Engineer: The target is a hemerythrin-like metal-binding protein from Rhodocyclales.

Target sequence: MPIFWRPQFRIGHDDIDADHRYLILLINTVELVLRFPDDPRNVELALTELRRYAEDHFEREERIQIAYGYLHLDQHKLEHRALLAELDILVQRIHATLEDSDGGVEGVKAQSGEITAFLRKWLVDHVMKSDMQLVPLFRKSVVR

Starting binder: QNLEVLLEIAKSYVKIPLPFNAIAVLYLIYKVYMERKDEIPQTEETEKVLEQVKERYEKAKANQ

Structure prediction before any mutation:
Amino acid sequence: MPIFWRPQFRIGHDDIDADHRYLILLINTVELVLRFPDDPRNVELALTELRRYAEDHFEREERIQIAYGYLHLDQHKLEHRALLAELDILVQRIHATLEDSDGGVEGVKAQSGEITAFLRKWLVDHVMKSDMQLVPLFRKSVVR
Amino acid sequence: QNLEVLLEIAKSYVKIPLPFNAIAVLYLIYKVYMERKDEIPQTEETEKVLEQVKERYEKAKANQ
């Protein structure tokens, strides 16, 4: 099932919240192409866009953390690197499945529930556990 | 079930500001929607969503 935006996902910084909304759309797009895998190049396109945007978002978030003086920036950056490594492993697995001569598209379709459940947990856990620690930076103070 | 997912994803795209280079995502939504359009119920909501997806994709493609 797709991820739906919830008010409790809100971190309170417009650029971060906009990125999280678009990441939700990207993960839902991956679910879409896995459920309707008529053209396996659509799967590659969705994963490429998700991987590229996830990296861009983590870089933007880290710059915002620097600007607001977030005390745990180094630990948060390590978490971002780990999340990107997990995504790279998933992309490699999907690529290997598509290359399977015994019906690669059907193999990707068969894995669609597992893949989208991983991606939902991958995003929501980071937002609710790690990014939520940023909320006090934006709620009570203005950087000036 | 899958059709409901398709509609919900498309609704999200027409309502949320997209990044500068979101053409790949618009292409995917447009492509899957057009391939499945005969399966989508013909309601005022679905027709509006389809029109908006098409317009966003065509505008983004013209700016390439």

Analyst: All structures and binding effects here are computed predictions, not laboratory measurements.

Engineer: Binder N2 hydrogen-bonds to target R35 and rests against it and F36. Does N2→S make the binder bind better?

Analyst: No, predicted binding is worse, and no reliable pose emerges. Serine may be too short to keep those contacts.

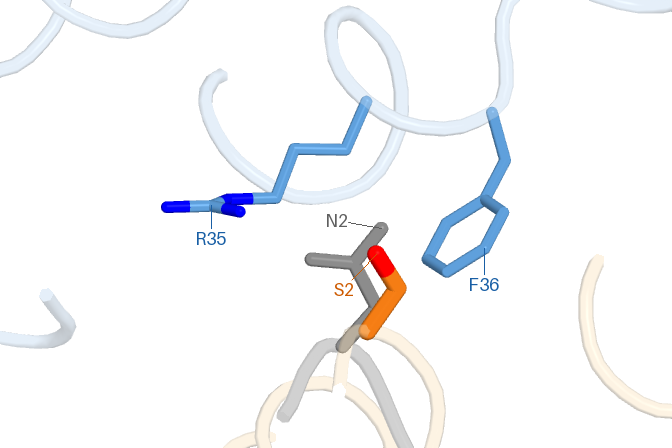
N2→S, with the old side chain gray, the new one orange, and target R35 and F36 blue. Throughout, dashed lines are the polar contacts of just the one model drawn; only those that persist from model to model count as bonds in the text.

Engineer: Binder S12 grazes target L25, and binder L18 lies against target Y22. After S12→W/L18→W, is binding more or less avid?

Analyst: Less avid in the prediction, with the binder's placement uncertain. Either tryptophan could be too bulky.

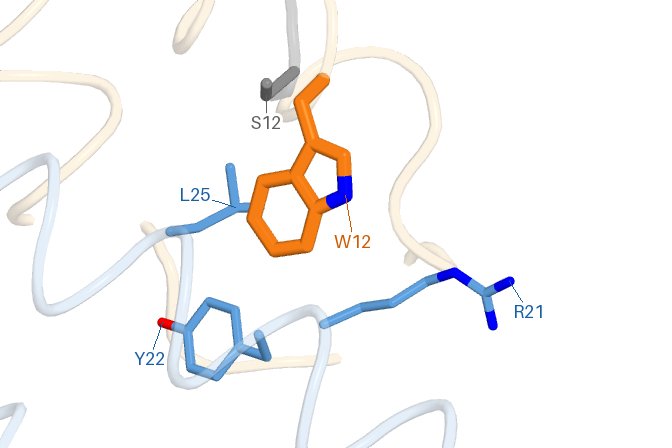
S12→W, overlaid on the earlier pose, with target R21, Y22 and L25.

Engineer: Binder I9 touches target P2 and N28, while binder R36 meets target F36 and forms a salt bridge with D38. Does I9→L/R36→G damage the interface?

Analyst: Yes, binding is expected to suffer. There is no dependable pose, but glycine cannot form that bridge, which may contribute.

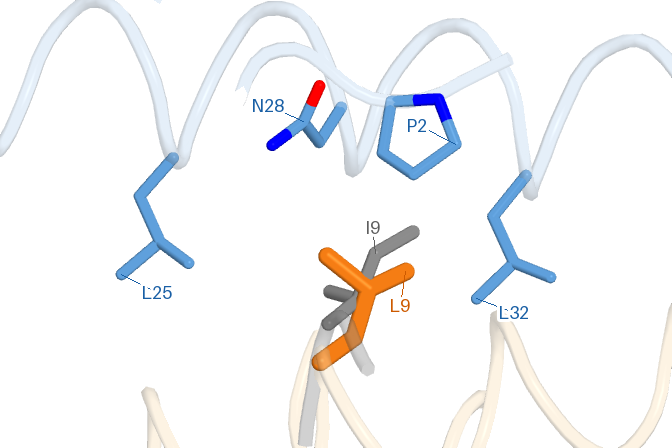
I9→L among target P2, L25, N28 and L32.

Engineer: Binder I16, in the loop, leans on target L25. Is I16→D favorable or unfavorable?

Analyst: Neither; predicted binding is similar, so the start remains the running best. The pose shifts and aspartate forms a salt bridge with target R21, perhaps offset by lost packing, including binder P19 against target Y22.

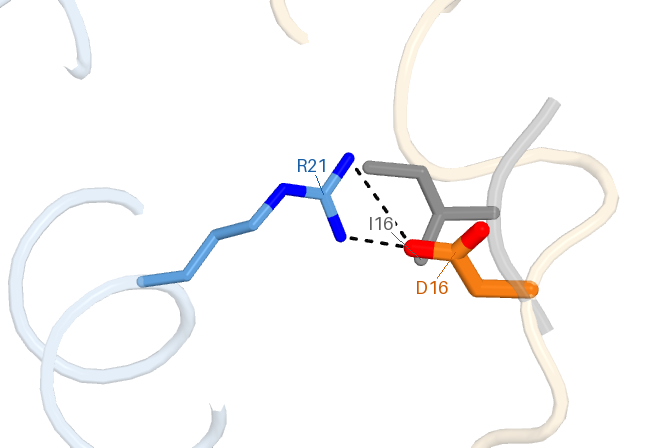
I16→D beside target R21, with the old binder overlaid on the new pose.

Engineer: Back to binder I9, on target P2 and N28, and binder L18, on target Y22. Does I9→V/L18→R improve binding?

Analyst: No, modelled binding weakens, without a trustworthy pose. Either change might reduce hydrophobic packing.

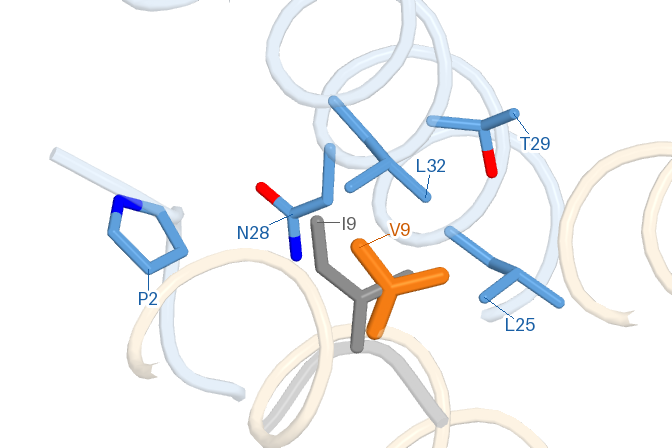
I9→V with target P2, N28 and L32.

Engineer: S12→I alone replaces the serine skimming target L25. Is binding tighter or looser?

Analyst: Looser, by prediction. The binder finds no convincing position, so contacts cannot explain why.

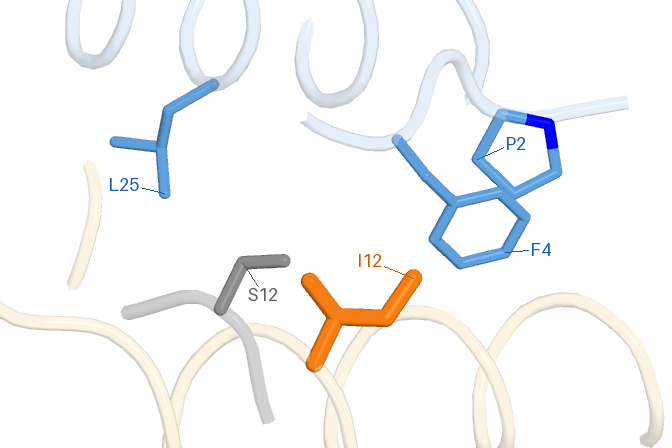
S12→I near target P2, F4 and L25.

Engineer: Binder A24, in the second helix, only brushes target L45. Does A24→T harm the interface?

Analyst: No, it is predicted to benefit binding, and it joins the running best. Threonine sits firmly against target L45, probably filling space that alanine leaves empty.

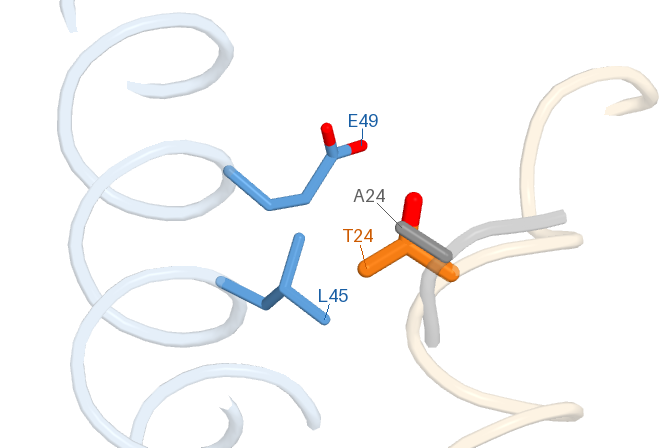
A24→T with target L45 and E49.

Engineer: Binder loop residue N21 lightly touches target Y22 and E49. State whether N21→F is favorable.

Analyst: Strongly unfavorable for predicted binding. The pose is unresolved; the loop may not accommodate a ring in place of asparagine.

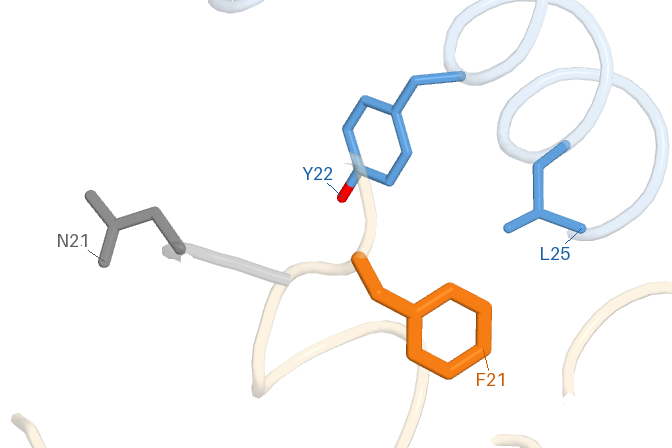
N21→F, overlaid on the earlier pose, with target Y22 and L25.

Engineer: Binder S12 hardly reaches target L25, and binder A22 sits against target Y22. Does S12→F/A22→V bind better?

Analyst: No, computed binding falls sharply, with no credible pose. Crowding is possible, but this step cannot separate the changes.

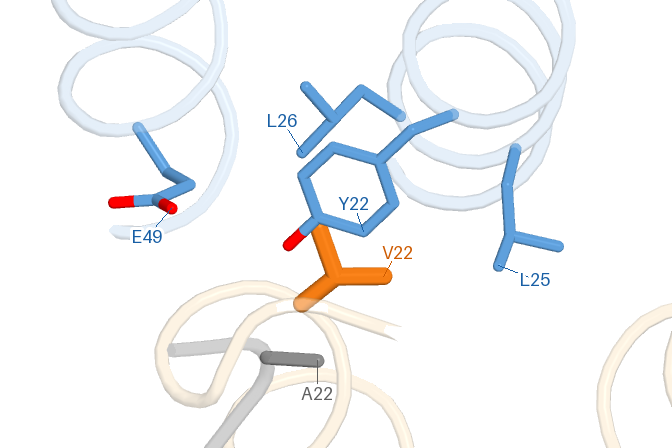
A22→V, overlaid on the earlier pose, with target Y22, L25, L26 and E49.

Engineer: Binder Y13, in the first helix, contacts target L25 and hydrogen-bonds to T29. After Y13→V, is binding more or less avid?

Analyst: Far more avid, the prediction suggests, so the change is kept. Valine still touches target L25, though the hydrogen bond and some packing elsewhere disappear. A compact side chain may seat the helix better, but the contacts alone do not explain the gain.

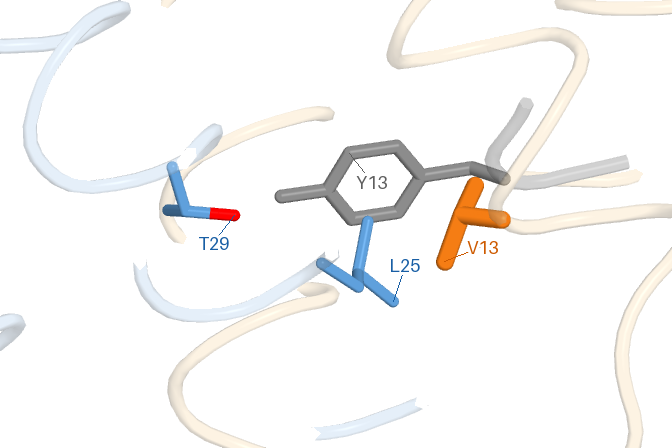
Y13→V with target L25 and T29.

Engineer: Binder K31 makes a salt bridge with target D39 and a hydrogen bond to N42. Binder E35 sits near the like-charged target D38. Does K31→F/E35→K hurt?

Analyst: Yes, predicted binding suffers greatly. Phenylalanine lies against target D39 and N42, and the new lysine touches D38 without a salt bridge. Losing the polar bonds of binder K31 is a plausible cause.

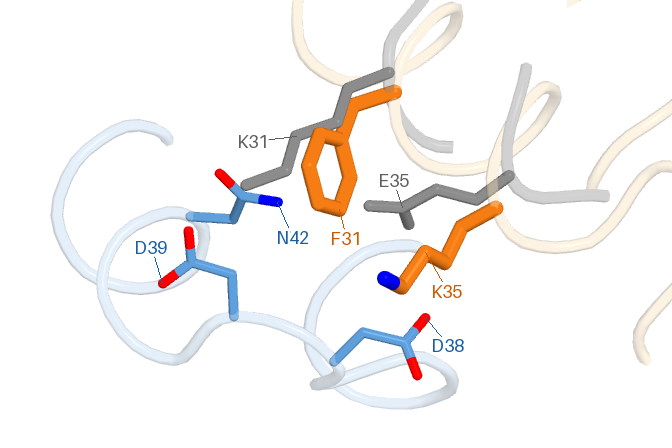
K31→F/E35→K with target D38, D39 and N42.

Engineer: Binder V32 nestles against target L32 and F36. Is V32→W favorable or unfavorable?

Analyst: Very unfavorable, as modelled. Tryptophan keeps both partners, but binder N2 and V5 lose contacts with target R35, suggesting that its bulk dislodges the first helix's tip.

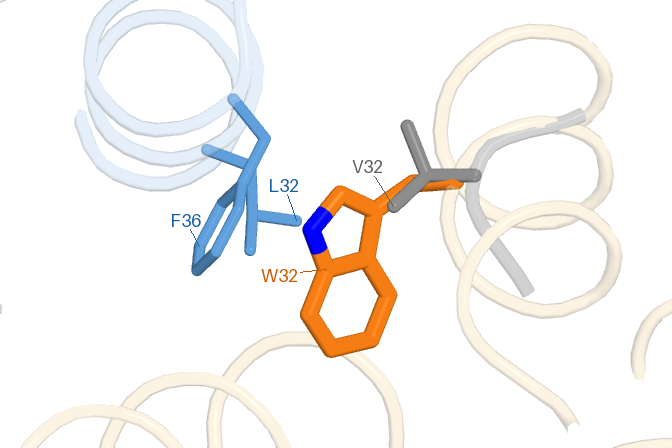
V32→W against target L32 and F36.

Engineer: Binder P19 rests on target Y22 and Y53, and binder V25 on target Y22, L25 and L26. Does P19→W/V25→Q help?

Analyst: No, expected binding is much worse, and the placement is unreliable. Losing proline may loosen the loop, while glutamine would bring a polar group to a hydrophobic patch.

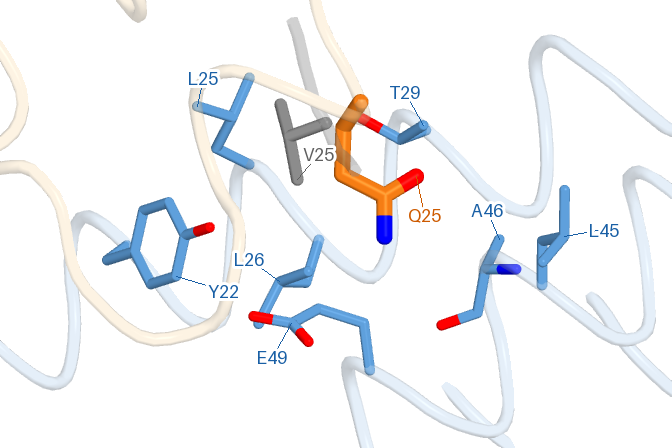
V25→Q, overlaid on the earlier pose, with target Y22, L25 and L26.

Engineer: Binder S12 still grazes target L25, and binder E35 faces target D38. After S12→V/E35→D, is binding stronger or weaker?

Analyst: Apparently neither in the prediction, so the running best stays. Valine scarcely reaches target L25, and aspartate preserves the like-charge pairing, so presumably neither adds much.

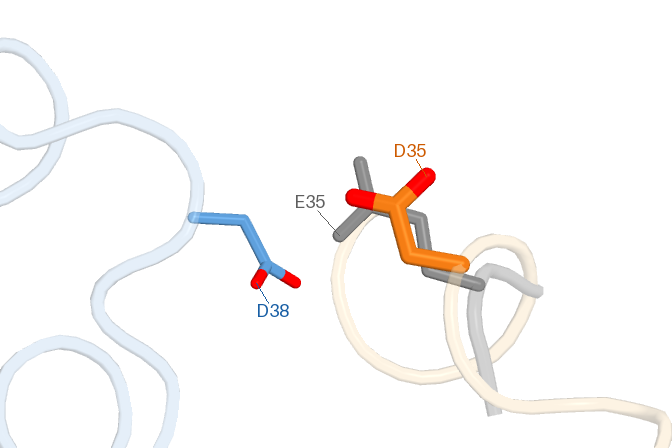
E35→D beside target D38.

Engineer: S12→Y/E35→K replaces the same residues, by target L25 and D38. Can you tell me whether it damages the interface?

Analyst: It does not; predicted binding improves, and both changes carry forward. Tyrosine covers target F4, I24 and L25 and hydrogen-bonds to the backbone of R21. Lysine turns repulsion from target D38 into a salt bridge. Either or both could account for the gain.

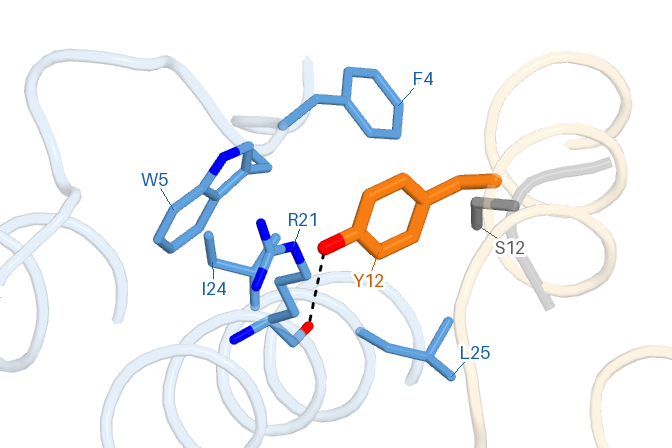
S12→Y with target F4, R21, I24 and L25.

Engineer: Binder V13 touches target L25, and binder V32 touches target L32 and F36. State whether V13→L/V32→L is favorable.

Analyst: Highly unfavorable by prediction, with no settled pose. Both sites seem to prefer short side chains, consistent with valine beating tyrosine at one and tryptophan at the other.

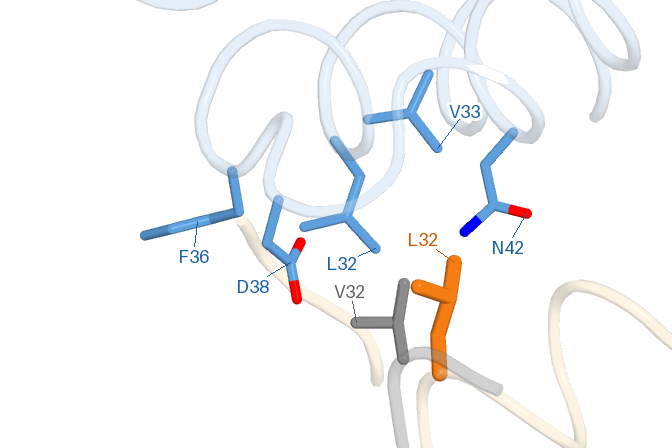
V32→L with target L32, V33 and F36.

Engineer: Binder Y12 contacts target F4, I24 and L25 and bonds to the R21 backbone. Does Y12→F bind better?

Analyst: No, computed binding stays about the same, and tyrosine remains. Phenylalanine keeps only target I24 and L25, which suggests the ring matters more than the hydrogen bond.

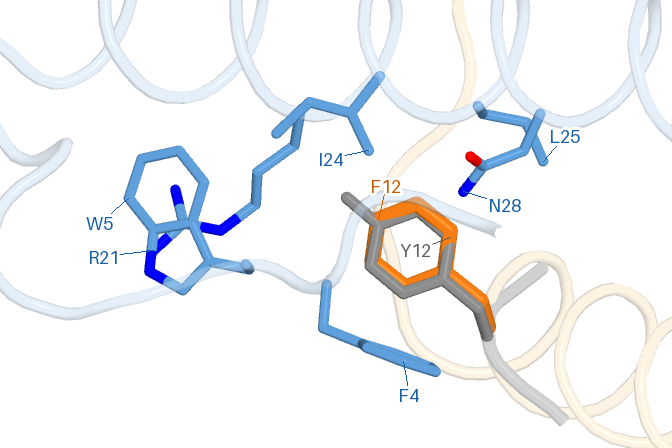
Y12→F with target F4, R21, I24 and L25.

Engineer: Binder N21 now brushes target E49 and R52. After N21→T, is binding more or less avid?

Analyst: Much less avid, as predicted. Threonine gains hydrogen bonds to both, while binder I16 loses target R21, so contacts explain this poorly. Asparagine may support a loop shape that neither threonine nor phenylalanine suits.

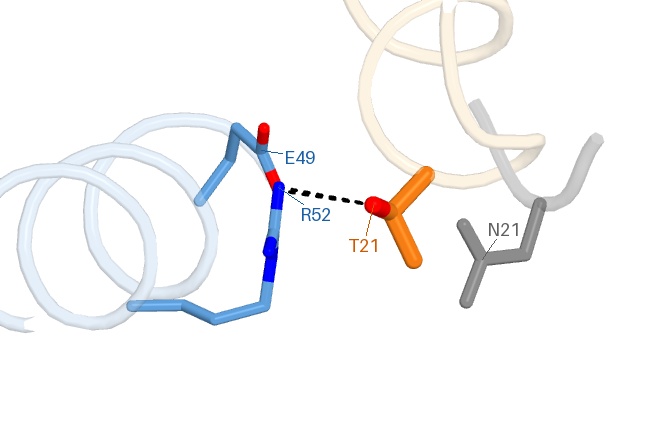
N21→T with target E49 and R52, the old binder overlaid on the new pose.

Engineer: Binder P19 meets target Y22 and Y53, and binder L28 sits among target T29, V33, N42, L45 and A46. Does P19→M/L28→T harm the interface?

Analyst: Yes, modelled binding suffers badly, leaving the pose uncertain. Threonine may underfill that largely hydrophobic pocket, or the loop may need proline's rigidity.

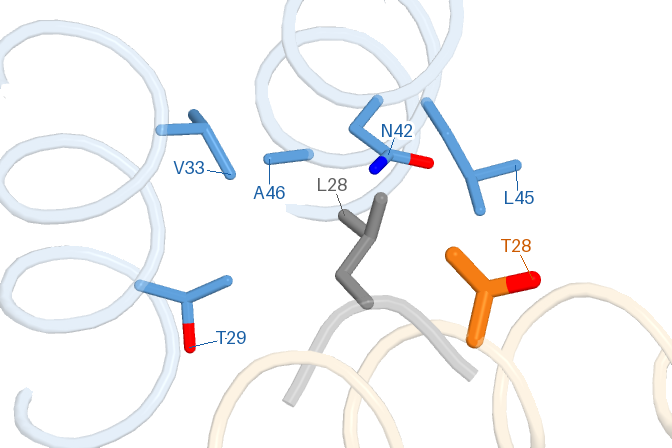
L28→T among target T29, V33, N42, L45 and A46.

Engineer: Which design is best overall?

Analyst: The one carrying S12→Y/Y13→V/A24→T/E35→K. It is predicted to bind far better than the start, with a confidently modelled interface.

Its sequence: QNLEVLLEIAKYVVKIPLPFNAITVLYLIYKVYMKRKDEIPQTEETEKVLEQVKERYEKAKANQ

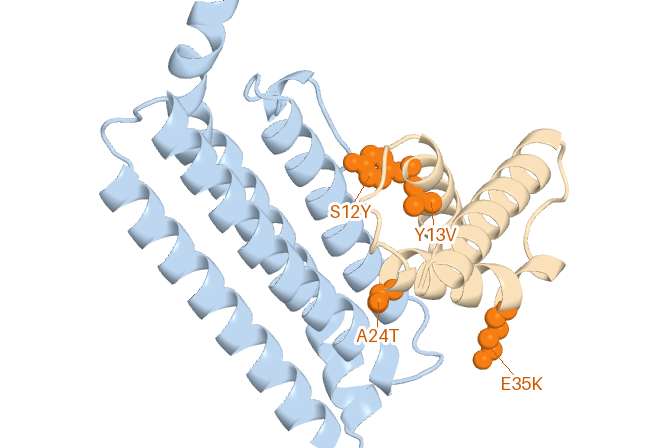
The final complex, with the target pale blue, the binder pale orange and side chains differing from the start as orange spheres.

Engineer: What does this target want from a binder?

Analyst: The predictions favor closely fitted packing along target Y22, L25, L32, F36 and L45. On the binder, that means compact valines at 13 and 32 and threonine at 24. An aromatic ring suits 12, at least alongside V13 and K35. Binder I9, L18, P19, A22, V25 and L28 supply further nonpolar contacts and look worth keeping, though each is changed only in combination.

At the edge, they favor binder N2 against target R35, and positive side chains at binder 31, 35 and 36 near target D38 and D39, though the evidence on charge also comes from paired changes. They disfavor extra bulk at binder 13 or 32, replacing binder N21 even for new hydrogen bonds, and probably polar side chains at binder 25 or 28.